The target is an SsgA family sporulation/cell division regulator from Streptomyces buecherae.

Target sequence: MTTWTDRRTTFVFTPPSDDARAWAFELNALAAHLKREFPGAWTKPEEQLGPGHANGLSFEIRLPDGTWLRGLATQVRADSGAVSVMDATAREAAVLAVSLRDNFVPASNLIEFYSDLGVEIGRGPYPLPAQGSVEEIAAVLQEHLHTVDV

Starting nanobody, numbered sequentially along the chain: QVQLVETGGGLVQTGGSLRLSCKASGRTLYLTIMGWFRQAPGKERDFVAKIRIYSGYTTYADSVKGRFTISRDNASNMVYLLMNNLKPEDTAVYYCAAAYLPFGPGRSPEDYDYWGQGTQVTVSS

A model of the two together, with the target as the first chain:
Amino acid sequence: MTTWTDRRTTFVFTPPSDDARAWAFELNALAAHLKREFPGAWTKPEEQLGPGHANGLSFEIRLPDGTWLRGLATQVRADSGAVSVMDATAREAAVLAVSLRDNFVPASNLIEFYSDLGVEIGRGPYPLPAQGSVEEIAAVLQEHLHTVDV
Amino acid sequence: QVQLVETGGGLVQTGGSLRLSCKASGRTLYLTIMGWFRQAPGKERDFVAKIRIYSGYTTYADSVKGRFTISRDNASNMVYLLMNNLKPEDTAVYYCAAAYLPFGPGRSPEDYDYWGQGTQVTVSS
């Protein structure tokens, strides 16, 4: 039974920890995906992020309920990276998670996730289910929040 | 694309107090964590304290727990470090740091994307 809350955090979606190149990740392909999936999406290339001088993509997408969600994708290493959403509920993050799983990554079992709350206590990453609706994925993310929100 | 500027350093006697401030400007809407590090001469940058922007979660180095308080003013993009009961071993250059992604617990310099130029704190006996 899922207990829904308005708890907000940063969620991060990554390739599997044992296969960092599984997405064959390219930031321009992500930008095209976001604009295709979320009409009116705004994206901007970022350069020289942090000590590793990573390239990135900042973005804003409009969710089906009319809510705007801000995110940042970074290229952590060649061909690998992560996509994060800031200030998101589990339901909001699940919309992007399912979009990435079904329409961006090469296969549906190639996403793991964590949250900044989980990072604080050494929890994660976890596999994102390869199947399931936005509502089912939101329930997975909400249960994660219940586990890590101390 | 994010600039961090520290202020509030100076000379203070043992047992005294200082408040450091860090102003973030530029593309700050995507920051998820801000923190303070310090570096004494000949030493590496050591973690002092950090705050997770959206959750409000704070963490302190053991050496400063109970004496230092990190806080954030949501309206002004300011992060503060209130330092009470200062000791000579607190003497260091203090750096503000910020990051976009939560790659780690935020206790290592490698976890941060942006750094200020530092402000000197000197605690005399």

None of these binders has been made or tested, so every structure and outcome is a computed prediction.

What happens with the binder replacements Y54L in CDR2 and Y100R in CDR3?

Result: The candidate ranks worse than the starting design. Binder Y54 originally rests against target M86 and D87, and Y100 against target L49 and L72. Those partly hydrophobic patches may suit the tyrosines better, but the candidate cannot be placed reliably on the target.

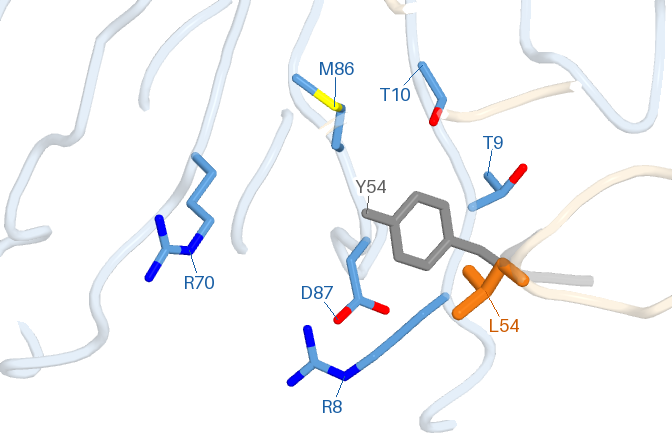
Y54L near target R70, M86 and D87, with the old side chain gray, the new one orange and target residues blue. Dashes in these pictures mark polar contacts in a single prediction; some don't hold up in repeat predictions, and the text doesn't count them.

How does the binder fare with R52P in CDR2 and Y112Q in CDR3?

Result: Predicted affinity falls. Binder R52 lies against target D116 and forms a salt bridge with E120, while binder Y112 only grazes target P51. The new contacts are uncertain, though proline may distort CDR2.

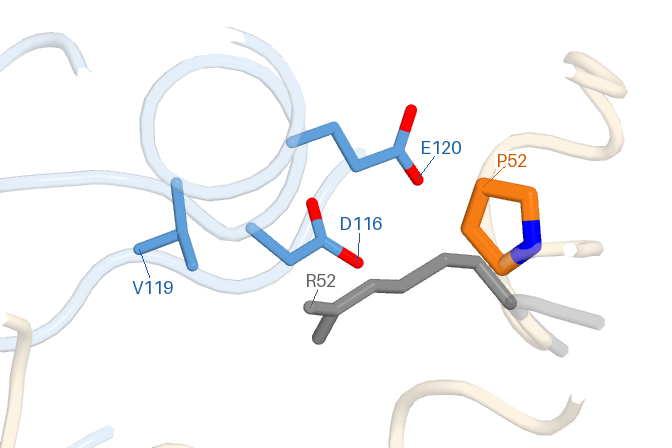
R52P beside target D116, V119 and E120.

What about T32N in the binder's CDR1 with F103L in CDR3?

Result: The pair is predicted to be advantageous and becomes the current lead. Position 32 trades contact with target M86 for a hydrogen bond to T10, whose hydroxyl suits an amide partner. Position 103 leaves target V76 and brushes Y114 and V119. Binder Y100 also gains contact with target G50 and a hydrogen bond to the L49 backbone. Neither replacement can take sole credit.

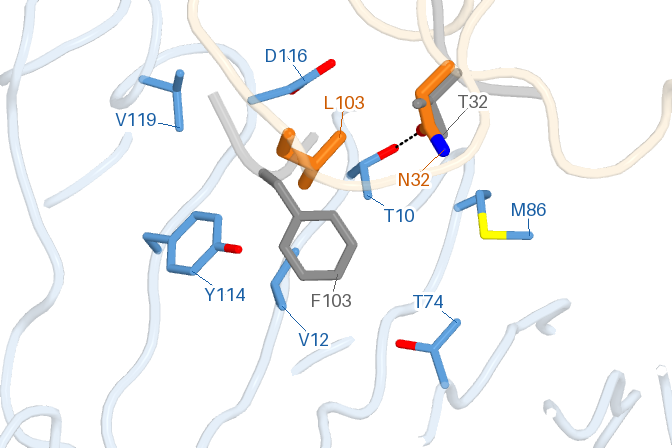
T32N and F103L among target T10, M86, Y114 and V119.

What follows from combining binder Y30Q in CDR1 with R52P?

Result: Computed binding goes down sharply. In the current lead, Y30 hydrogen-bonds to target E46 and S58 and leans on L72. No dependable bound structure emerges, but losing the ring and constraining CDR2 could both contribute.

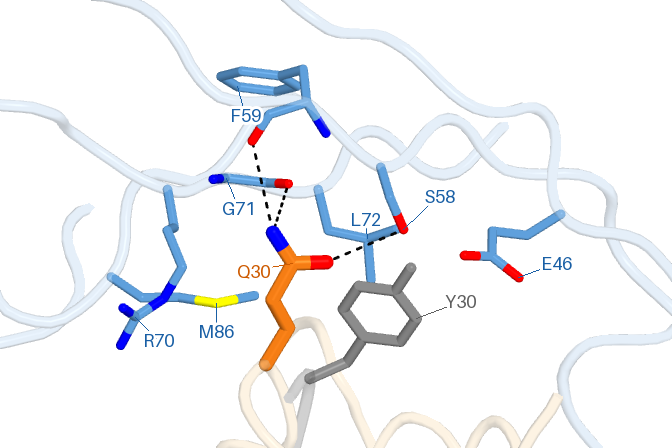
Y30Q near target E46, S58 and L72.

How does the binder respond to N32H plus R107Y in CDR3?

Result: This candidate ranks far worse. It replaces the asparagine bonded to target T10 and an arginine paired with target E120. Histidine may fit poorly at 32, although the new geometry is unresolved.

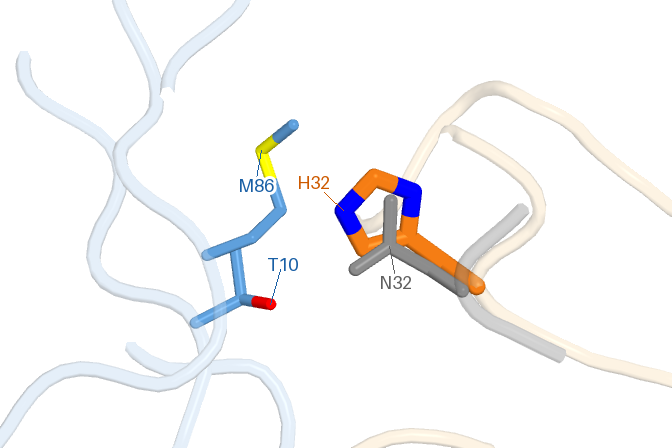
N32H beside target T10 and M86.

What do K50M and R52N do in the binder's CDR2?

Result: They are predicted to be severely damaging. Both original side chains form salt bridges with target E120, and both replacements are neutral. Removing the charges together may be costly, but there is no reliable complex to inspect.

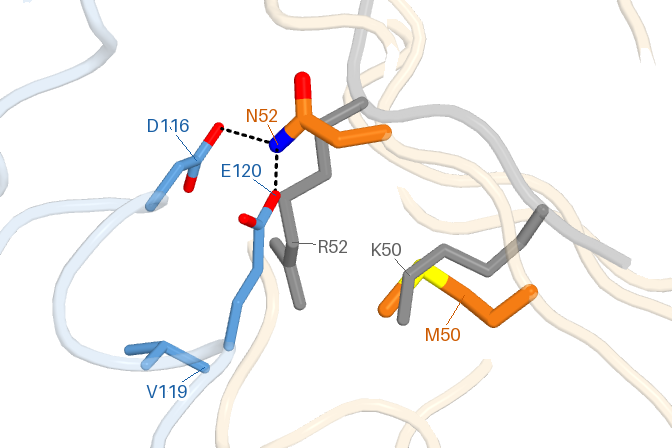
K50M and R52N near target D116, V119 and E120.

What if the binder's CDR1 takes R27N and N32R?

Result: Predicted affinity falls steeply. Binder R27 pairs with target E46, despite the like charge of K44 nearby, and binder N32 bonds to target T10. The candidate's placement is unclear; a lost charge pair and crowding at 32 are plausible causes.

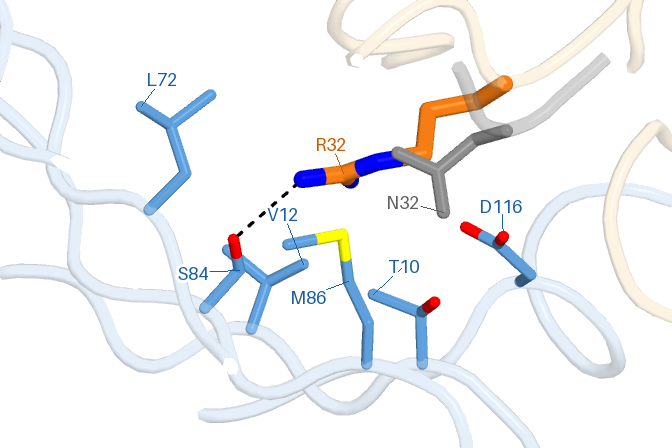
N32R among target T10, V12, M86 and D116.

And if binder R27N comes with T59I in CDR2?

Result: The combination is computed to be unfavorable. Asparagine cannot keep the salt bridge to target E46, and isoleucine lacks the hydroxyl of binder T59, which hydrogen-bonds to target E120. Where the new side chains settle is uncertain.

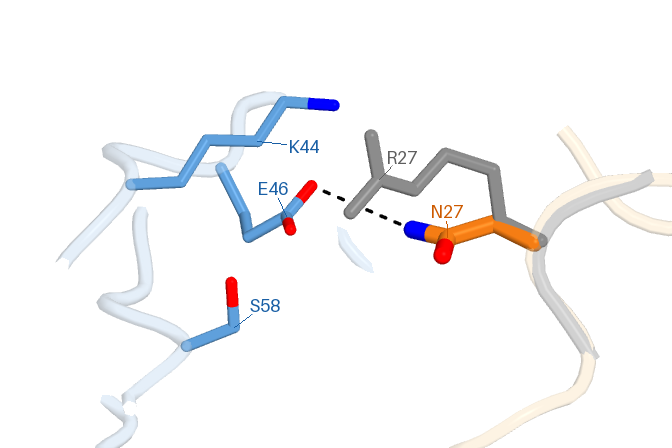
R27N near target K44, E46 and S58.

What comes of the binder replacements Y30F and Y100I?

Result: Computed binding goes up, and both are carried forward. F30 gives up the hydrogen bonds to target E46 and S58 but still nestles against them and L72, and also meets M86. Binder I100 stays against target L49, losing the backbone hydrogen bond and the G50 contact. Nonpolar fit may matter more here than those bonds.

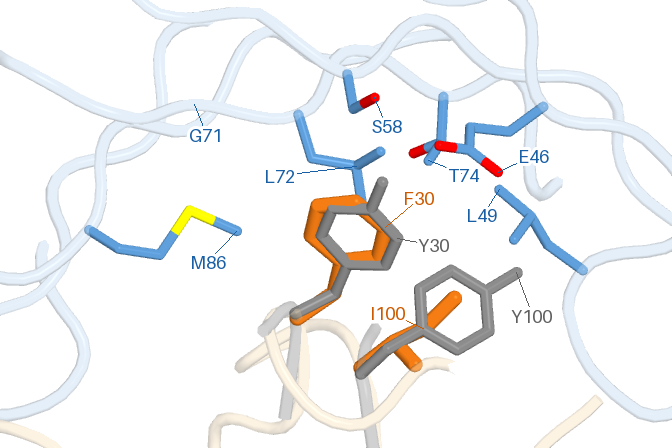
Y30F and Y100I with target E46, L49, S58, L72 and M86.

How do binder R52W and the CDR3 replacement D113Y compare with the current lead?

Result: They rank far worse. W52 touches target D116 and V119, with a hydrogen bond to E120 replacing the salt bridge. Binder Y113 keeps contact with target P51 and adds G50, while binder Q1 bonds to the target's E47 backbone. The added contacts do not explain the drop, though the bulky rings may fit awkwardly.

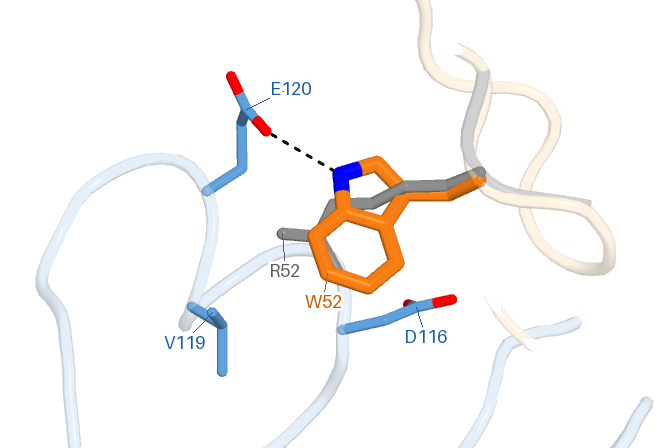
R52W beside target D116, V119 and E120.

What is the effect of binder R52H with P105R in CDR3?

Result: Predicted affinity falls. H52 hydrogen-bonds to target D116 and E120 but loses the salt bridge, while position 105 skims target V119 and E120 before and after. Histidine's rigid ring may suit this acidic patch less than flexible arginine does.

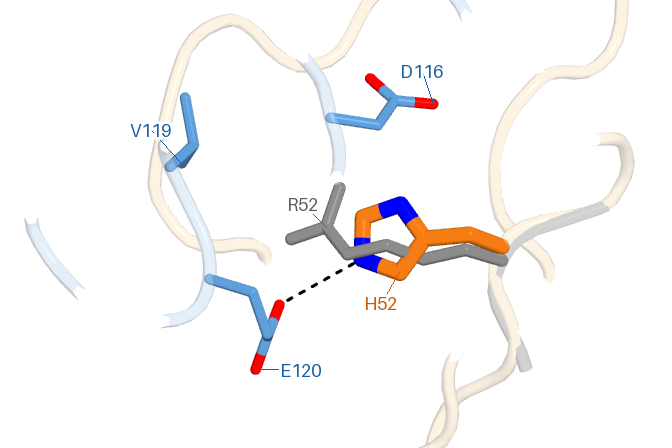
R52H beside target D116, V119 and E120.

Where do R27T and the CDR2 replacement Y57E leave the binder?

Result: The pair is predicted to be damaging. Position 27 exchanges its salt bridge with target E46 for contact with L49. Binder Y57 lies against target L117 and E120, whereas E57 hardly reaches target R7 and L117, perhaps repelled by the acidic helix. Binder S55 also loses its hold on R7 and L117. Gains elsewhere, including a salt bridge from binder R52 to target D116, do not compensate.

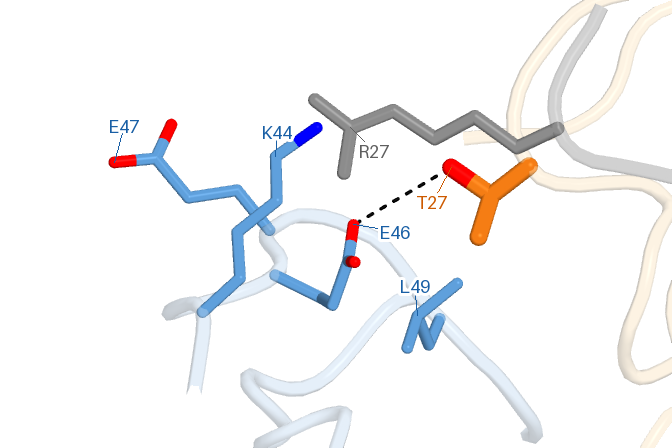
R27T near target K44, E46 and L49.

What happens when the binder carries F30E and Y54S?

Result: Computed binding goes down a long way. F30 covers target E46, S58, L72 and M86, and binder Y54 meets target M86 and D87. No trustworthy arrangement emerges, but removing both rings and putting an acid near target E46 are likely liabilities.

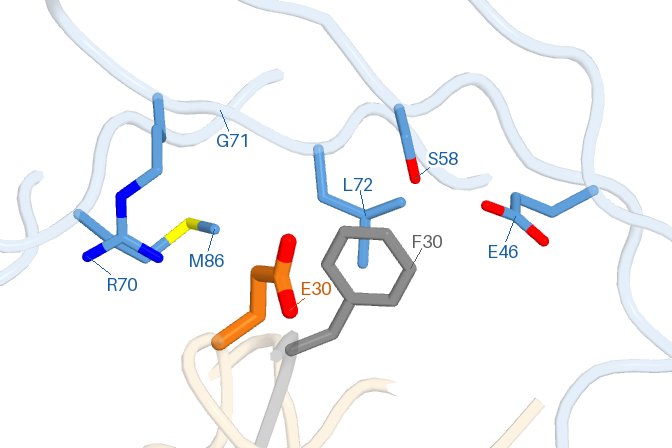
F30E among target E46, S58, L72 and M86.

How about binder R52G with L103I?

Result: The pair is predicted to be tolerated, ranking about the same, and the current lead stays. G52 retains only faint contact with target D116, which gains a hydrogen bond from binder S55. Position 103 remains loosely near target Y114 and now brushes V119. The R52 salt bridge thus looks dispensable here, so earlier losses may reflect the particular substitutes or their companion replacements.

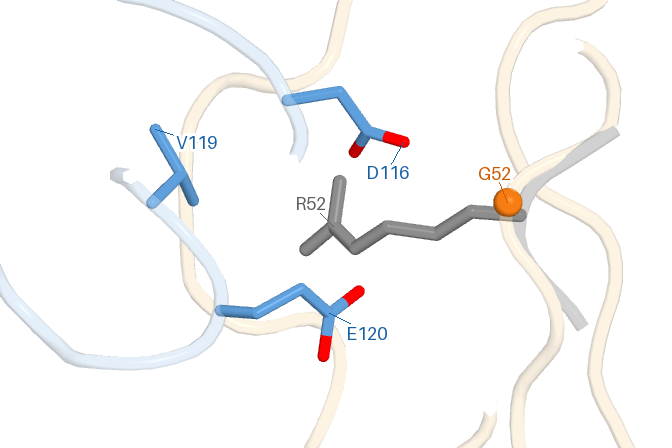
R52G beside target D116, V119 and E120.

What does binder P105R do alongside T58I in CDR2?

Result: Predicted affinity rises, making this the current lead. Position 58 has no consistent target contact in either form, and 105 still only skims target V119 and E120. Binder L103 now settles against target Y114, which hints at a loop adjustment, but the replaced residues' own contacts do not explain the gain.

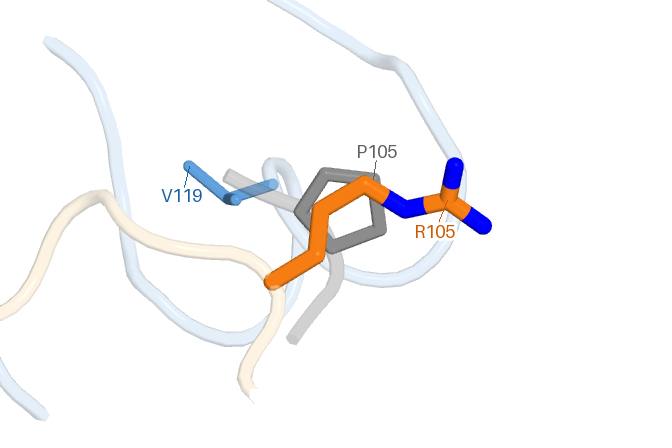
P105R near target V119.

What do G104T and R107E bring to the binder's CDR3?

Result: They are computed to be favorable, and both are kept. Position 104 stays at the fringe of target V119, while 107 swaps a salt bridge with target E120 for a nearby like charge, normally a penalty. Binder Y54 gains a hydrogen bond to target R70, and binder L101 gains contact with target T74. These indirect gains may outweigh the repulsion.

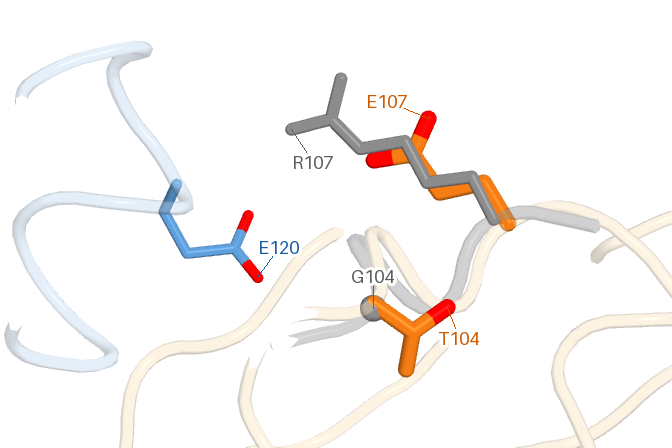
G104T and R107E with target E120.

How do binder Y54T and D113N fare?

Result: The candidate ranks far worse. Y54 spans target T9, M86 and D87 and bonds to R70, but threonine keeps only D87. Binder S55 and Y57 also lose contact with target T9 and L117, respectively, although CDR1 gains contacts with target S58 and G71. Position 113 touches target G50 either way, so the missing ring is the likelier cause, though it is not isolated.

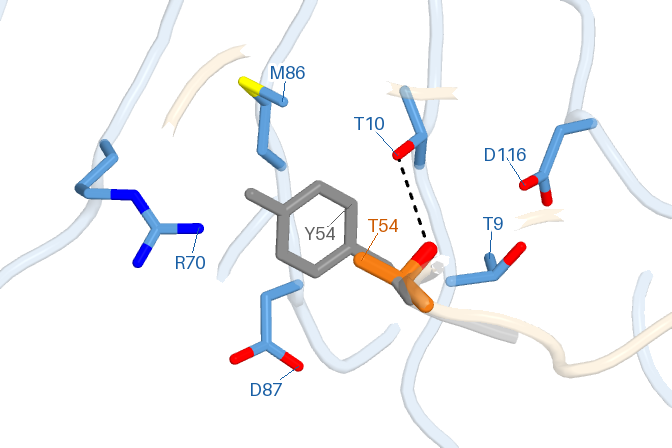
Y54T among target T9, R70, M86 and D87.

The best design overall carries Y30F, T32N, T58I, Y100I, F103L, G104T, P105R and R107E. It ranks far better than the start, and its interface is predicted with confidence.

Final sequence: QVQLVETGGGLVQTGGSLRLSCKASGRTLFLNIMGWFRQAPGKERDFVAKIRIYSGYITYADSVKGRFTISRDNASNMVYLLMNNLKPEDTAVYYCAAAILPLTRGESPEDYDYWGQGTQVTVSS

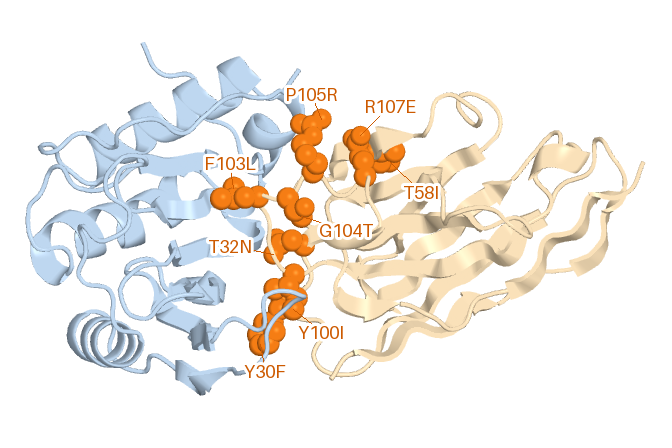
The final complex, with the target pale blue, the binder pale orange and side chains that differ from the start as orange spheres.

So what does this target want? With the caveat that replacements come in pairs, the predictions favor aromatic rings at binder positions 30, 54 and 57: F30 against target S58, Y54 across target T9, R70, M86 and D87, and Y57 on target L117 and E120. They also favor a small amide at 32 to bond with target T10, and positive residues at 27 and 50 facing target E46 and E120. Arginine suits position 52, though glycine is tolerated alongside L103I.

In CDR3, the predictions favor nonpolar side chains: I100 on target L49, L101 on target T74, P102 on target T10 and V12, and L103 on target V12 and Y114. Binder R105 adds a hydrogen bond to the target's V119 backbone in the final model.

The predictions argue against removing the binder's rings at 30, 54 or 57, enlarging 32, dropping the charge at 27, neutralizing 50 and 52 together, or putting proline or an aromatic ring at 52.